# Interface mutations in a minibinder against 3-deoxy-8-phosphooctulonate synthase

The target is bacterial 3-deoxy-8-phosphooctulonate synthase.

Target sequence: MADVLQIPAFLCRQTDLLEAAGATGKPVNVKKGQWMHPEGMRGALDKVRGAGPSEVAVTERGTFFGYGDLVVDMRAFTRLRQACDAPVIFDATHSVQQPGRGQGGASGGAREFIPSLALAAVAAGAHGLFMETHPDPDHAPSDGPNMIPLEQLDALVERAVALWALVRA

Starting binder sequence: SENENDFFLFLNKHVTEAPTLPKLAYEPFWADGGTLVLRVDPRRSHSEMTEEEKERQRERLREWNARARERERERERERER

The predicted pose of the binder on its target:
């Protein structure tokens, strides 16, 4: 049984799903769609809150720009926090996707940017991180180009937590 | 609130053992889709956790690891079909 519910970015406007999640009373994390303005996410979180007592968070995962990369606006962490009155999570895995640039038409990824973007998001006010990890990402079933190798995870998280404490002191 | 002083880490991994993060004070939870959620207290080290907190952490991680292994067995069965 899950302690926390997650709403995928693709479904961030699905009223029935948002309301069902809120009705559970469990904490809900809603991922922002890549086409959404930060202020547009207030409506989604209000639907969760209106359906029950759930605490809510919102996740930034990058925005379409038109050149194969997603772009992460560091201002979004402030804008989402203010618009949604909720903690903001940064999805470092899906923010480095390169839609349609992978082998065989799969989604590509720029894994080398995960550490710098994760730390930048924390410095800009993110309350946390989302990451996918694998011991050998090149052989993962999906999303391998976007995964941080497991061997690198502990060091990145330790730096992120230290940075989070520094900027909030 | 209490949550504004904590750092949250959401980890979605294909396999199988949660990270140890041996220096951090955190409480593990899990989300749907097999995601591990760690609520980290940035003001404490792991050594500053009580024994009760450490035992809860170990118990929750064991539960998550067991579910992660079951999900992998299910994927193997589906691939064989």
């Amino acid at each position: 049984m899950a302690d926390v519910l997650q709403i995928p970015a693709f479904l961030c406007r699905q009223t029935d799903l948002l309301e069902a999640a809120g009705a559970t009373g469990k904490p809900v994390n809603v991922k922002k769609g890549q086409w959404m303005h930060p202020e547009g996410m207030r409506g989604a979180l209000d639907k969760v809150r209106g359906a029950g007592p759930s605490e809510v968070a919102v996740t930034e995962r990058g925005t379409f720009f038109g050149y194969g990369d997603l772009v992460v606006d560091m201002r979004a962490f402030t804008r989402l926090r203010q618009a949604c009155d909720a903690p903001v999570i940064f999805d470092a895995t899906h923010s480095v996707q390169q839609p349609g640039r992978g082998q065989g038409g799969a989604s590509g990824g720029a894994r080398e940017f995960i550490p710098s973007l994760a730390l930048a998001a924390v410095a800009a006010g993110a309350h946390g991180l989302f990451m996918e990890t694998h011991p050998d990402p090149d052989h993962a079933p999906s999303d391998g180009p976007n995964m941080i190798p497991l061997e690198q995870l502990d060091a990145l998280v330790e730096r992120a937590v230290a940075l989070w404490a520094l900027v909030r002191a | 609130s209490e949550n504004e002083n904590d750092f949250f880490l959401f980890l979605n991994k294909h396999v199988t053992e949660a990270p140890t993060l041996p220096k951090l004070a955190y409480e593990p939870f899990w989300a749907d889709g097999g995601t591990l959620v760690l609520r980290v207290d940035p003001r404490r080290s792991h050594s500053e956790m009580t024994e009760e907190e450490k035992e809860r952490q170990r118990e929750r991680l064991r539960e998550w690891n067991a579910r992660a292994r079951e999900r992998e067995r299910e994927r193997e069965r589906e691939r064989e079909r």

All structures and binding effects described here are computational predictions, presumably reasonable but not measured.

## The first and second strands

Step 1. Computationally, the binder carrying L9A binds far less well than the parent (the best design so far, here the starting sequence). Binder Leu9, on the first strand, rests against target Leu129 and Val157, whereas the variant cannot be placed reliably. Alanine is probably too short to fill this hydrophobic site.

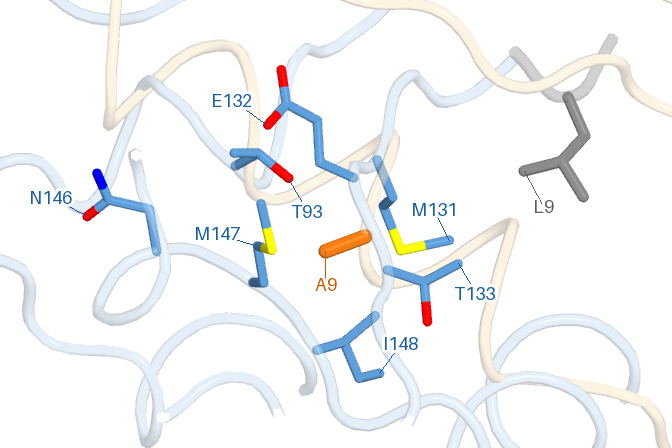
L9A overlaid on the parent's pose near target Met131, Glu132 and Thr133, with the old side chain gray, the new one orange and target residues blue. Only one of the repeated predictions is pictured each time, with dashes for its possible hydrogen bonds; the text follows the consensus of the predictions, so the two can differ.

Step 2. With F8S, K13S, L24I and A31Y, predicted affinity falls sharply. Binder Ser8 keeps the backbone hydrogen bonds to target His127 and Leu129, and Ser13 and Ile24 keep their partners. On the second strand, Tyr31 adds contact with target Leu5, but neighboring Trp30 loses its backbone bond to target Val4. No single mutation can be blamed.

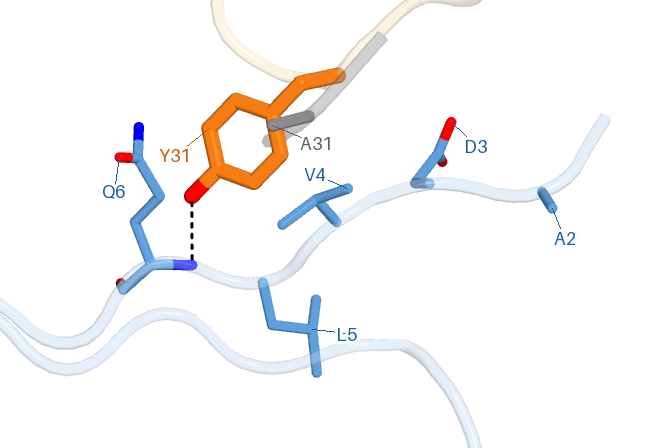
A31Y beside target Val4, Leu5 and Gln6.

Step 3. The variant with A31Y alone is predicted to bind worse. Binder Ala31 fits against target Val4 and Gln6, whereas tyrosine meets target Met1, and binder Trp30 loses hydrogen bonds to target Met1 and Asp3. As in step 2, the bulky ring appears to disturb the strand pairing.

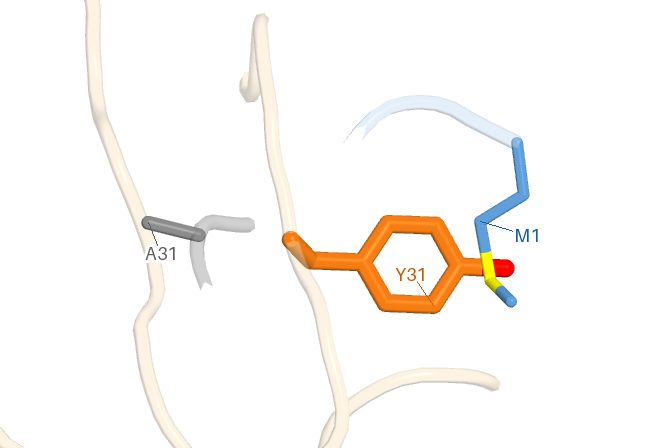
A31Y near target Met1, with the parent overlaid on the new pose.

Step 4. In the model, the binder carrying N5H, F10M, H14L and D32L compares very unfavorably with the parent and has no dependable pose. In the parent, Phe10 lies against target Asn29, Ile89 and Phe130, His14 against target His134 and Pro141, and Asp32 hydrogen-bonds to target Val4 and Gln6. Binder Asn5 only grazes target Trp164. The individual effects cannot be separated.

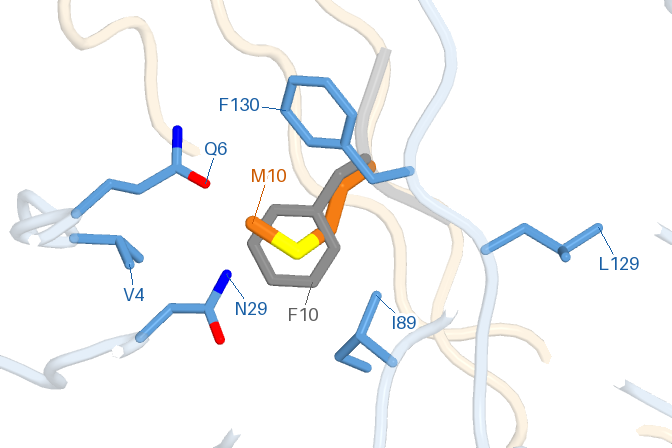
F10M with target Asn29, Ile89 and Phe130.

## The first strand and the following loop

Step 5. With L21R, affinity is expected to decrease. Binder Leu21, in the loop, covers Asp154 and Val157 on a target helix. Arginine only brushes Asp154 and forms no salt bridge, suggesting that nonpolar contact matters more here than complementary charge.

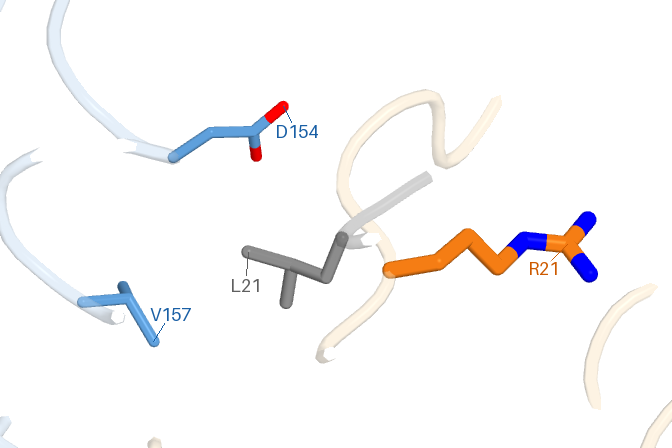
L21R with target Asp154 and Val157.

Step 6. The F10Y variant is predicted to bind about as well as the parent. Tyrosine preserves the contacts with target Asn29, Ile89 and Phe130 and the backbone bonds to target Leu129 and Met131. Its hydroxyl finds no evident partner, and the binder keeps Phe10.

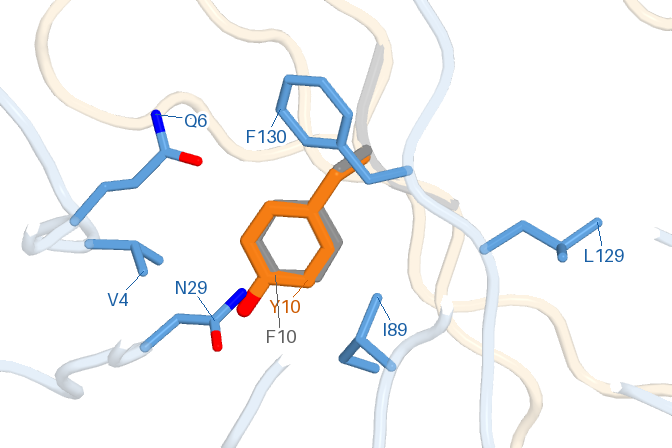
F10Y with target Asn29, Ile89 and Phe130.

Step 7. Computationally, the binder carrying F7W, L24I, A31E and R60Y binds far less well than the parent. Binder Trp7 adds contact with target Ala160, and position 24 shifts from target Val161 to Glu158. Tyr60, on the binder's helix, gives up the salt bridge to target Asp3, and the second strand loses its backbone bonds to target Val4. Binder Glu31 may also repel target Asp3, although no cause is isolated.

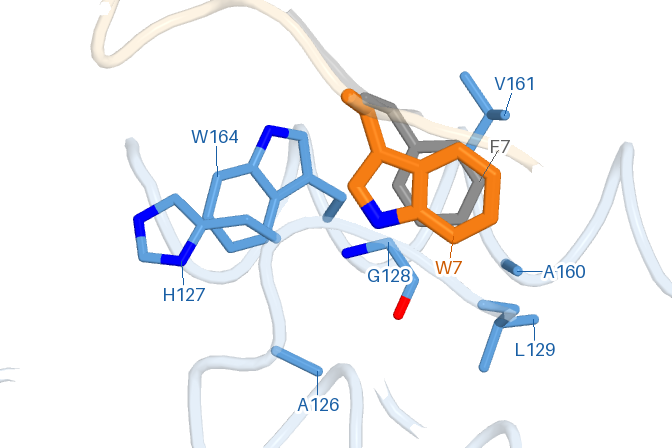
F7W with target Ala160, Val161 and Trp164.

Step 8. With K13L, predicted affinity increases. Binder Lys13, on the first strand, scarcely reaches target Thr133, whereas leucine settles against it. Binder His14 gains a backbone bond to that threonine and a hydrogen bond to target Glu132, although binder Leu21 loses target Val157. Leucine plausibly steadies the end of the strand and extends its pairing. This variant becomes the parent.

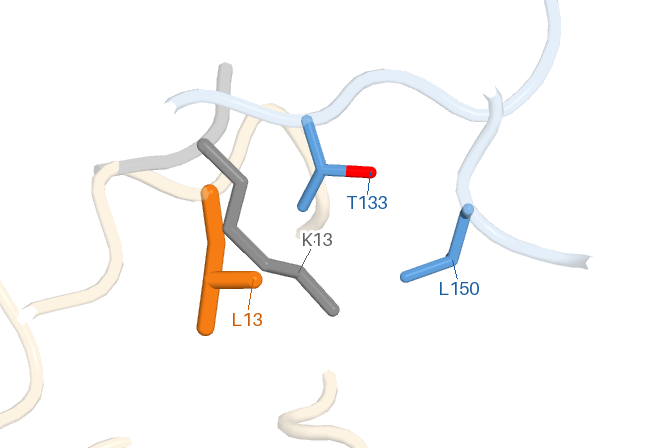
K13L with target Thr133 and Leu150.

Step 9. The L21P variant is expected to bind worse. Proline gives up the contact with target Asp154, and binder Leu9, Pro19 and Val40 lose their packing against target Leu129, Leu153 and Val161, respectively. Its constrained backbone may reshape the loop.

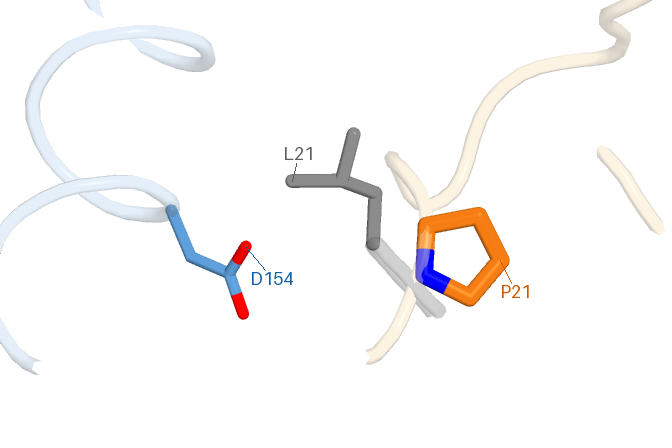
L21P with target Asp154.

Step 10. In the model, the binder carrying L21K compares very unfavorably with the parent. Lysine only skims target Asp154, while binder His14 loses packing against target Glu132 and binder Trp30 its bond to target Met1. A positive charge again seems a poor substitute for leucine, though the contacts do not explain the size of the loss.

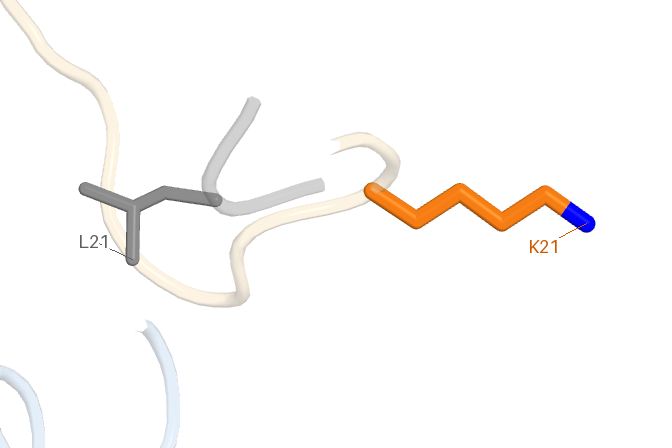
L21K, with the parent overlaid on the new pose and no target residue close enough to draw.

## Backbone pairing along the strands

Step 11. With D32S, predicted affinity stays about level. Like aspartate, serine hydrogen-bonds to target Val4 and Gln6 and touches target Leu5, so the negative charge appears dispensable. The parent retains Asp32.

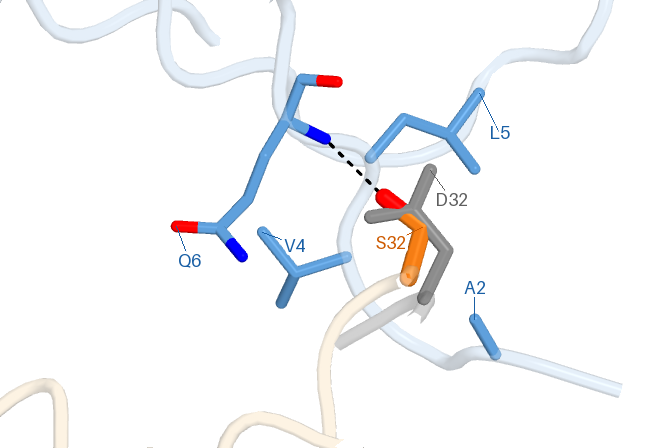
D32S with target Val4, Leu5 and Gln6.

Step 12. The variant combining F7L, F8D, F10L and W30H is predicted to bind far worse, and its placement is uncertain. In the parent, Phe7 sits among target His127, Gly128, Leu129, Val161 and Trp164, while binder Phe8, Phe10 and Trp30 pair with the target backbone. Replacing these large aromatics together may undermine both strands.

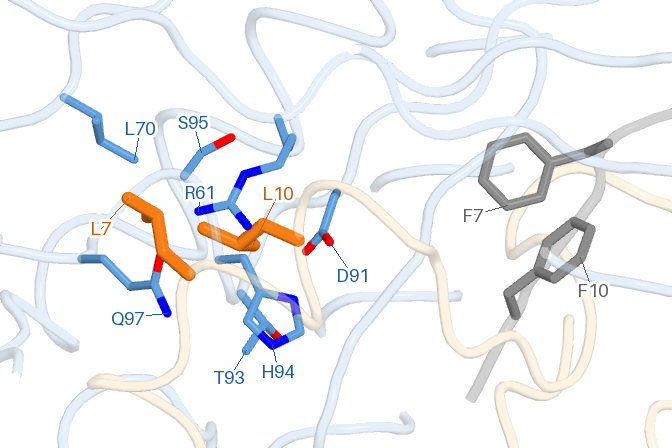
F10L and F7L overlaid on the parent's pose, with target residues including Asp91, Thr93 and His94.

Step 13. Computationally, the binder carrying W30F compares favorably with the parent. Phenylalanine keeps the backbone bonds to target Asp3 and Val4 but lacks tryptophan's hydrogen bond to target Met1 and contact with Ala2. Those interactions seem unnecessary, but the contacts do not account for the gain. W30F joins K13L in the parent.

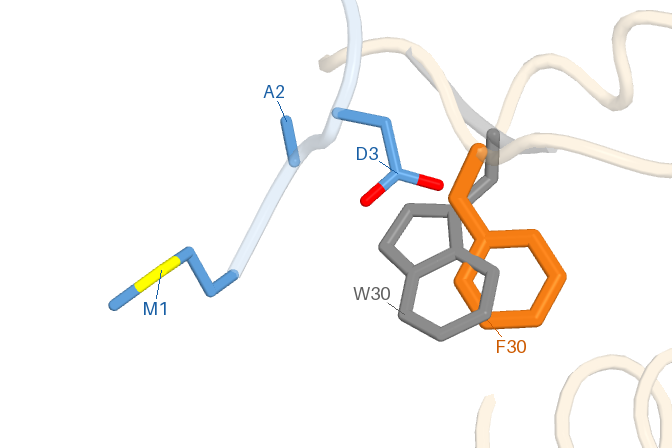
W30F with target Met1, Ala2 and Asp3.

## The face against the target helix

Step 14. With L21F, affinity is expected to change little. Binder Leu21 touches only target Asp154, whereas phenylalanine spans target Leu153, Asp154 and Val157. Binder Pro19 loses its own contact with target Leu153, which may offset the wider coverage. The parent is unchanged.

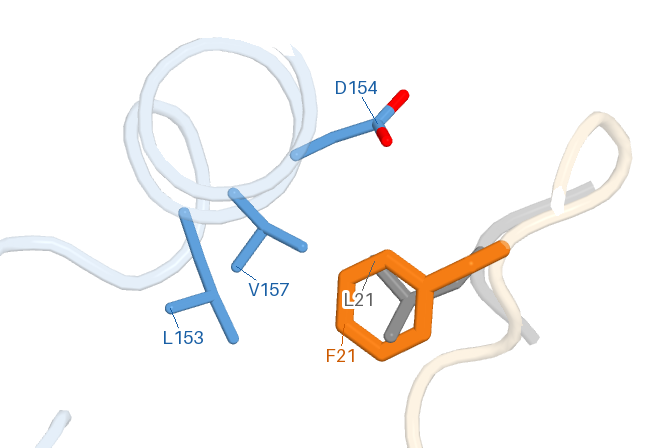
L21F with target Leu153, Asp154 and Val157.

Step 15. The V40I variant binds about equally in the model. On the binder's third strand, the extra carbon turns a marginal contact with target Val161 into a close one, apparently too small a change to matter alone. The parent keeps Val40.

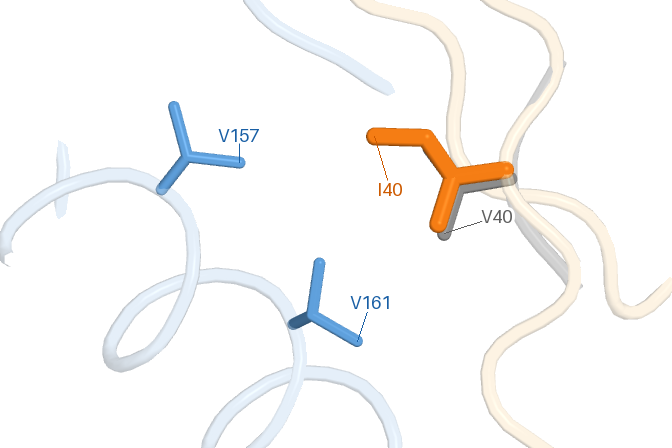
V40I with target Val157 and Val161.

Step 16. Computationally, the binder carrying K23H binds comparably to the parent, which is retained. In the binder's loop, Lys23 forms a salt bridge with target Glu158, whereas histidine simply leans against it. The charge pair may contribute little, as is common at protein surfaces.

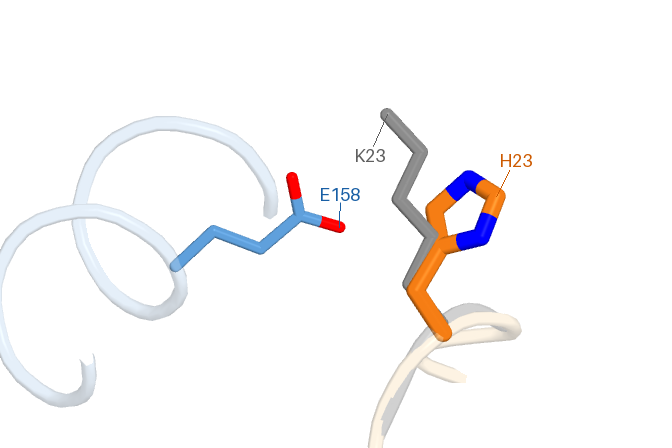
K23H with target Glu158.

Step 17. With D6K, L21F, K23H and V40I together, predicted affinity increases. Binder Phe21 covers target Leu153, Asp154 and Val157, binder His23 hydrogen-bonds to target Glu158, and binder Ile40 meets target Val161. Binder Pro19 moves from target Leu153 to Leu150, while position 6 remains in only faint contact with target His127 and Trp164. Individually neutral changes may add up along the helix, but D6K is never tested alone, so credit cannot be assigned. All four mutations are kept.

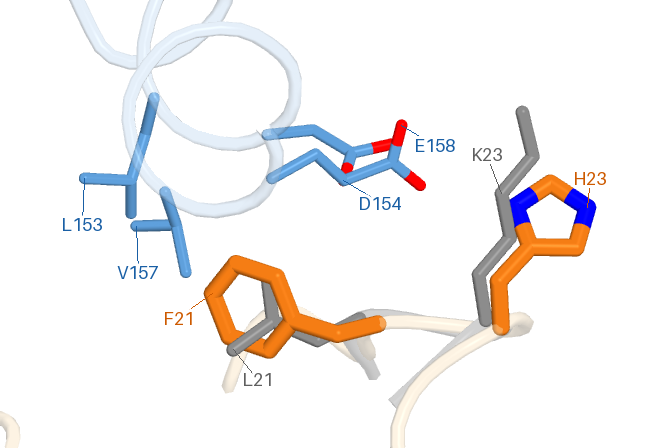
L21F and K23H with target Leu153, Asp154, Val157 and Glu158.

## The whole interface

The best design overall carries D6K, K13L, L21F, K23H, W30F and V40I. It is predicted to bind far better than the starting design, with a confidently modelled interface.

Final binder sequence: SENENKFFLFLNLHVTEAPTFPHLAYEPFFADGGTLVLRIDPRRSHSEMTEEEKERQRERLREWNARARERERERERERER

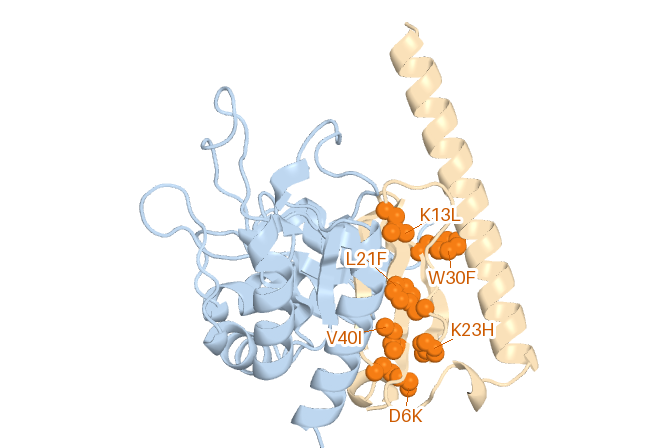
The final complex, with the target pale blue, the binder pale orange and side chains that differ from the start as orange spheres.

The predictions favor a binder that pairs one strand with target His127 through Thr133 and another with target Asp3 through Gln6. On the first, they favor aromatics at binder positions 7 and 10 and leucine at 9 and 13, although the evidence at 7 rests on contacts and combined mutations. On the second, they favor phenylalanine over tryptophan at 30 and a small residue at 31, and accept aspartate or serine at 32. Against the target helix, they favor leucine or phenylalanine at binder position 21, with Phe21 doing best alongside Lys6, His23 and Ile40.

The changes to avoid in the binder, by these predictions, are alanine at 9, tyrosine at 31, a positive charge or proline at 21, and removal of several strand aromatics at once.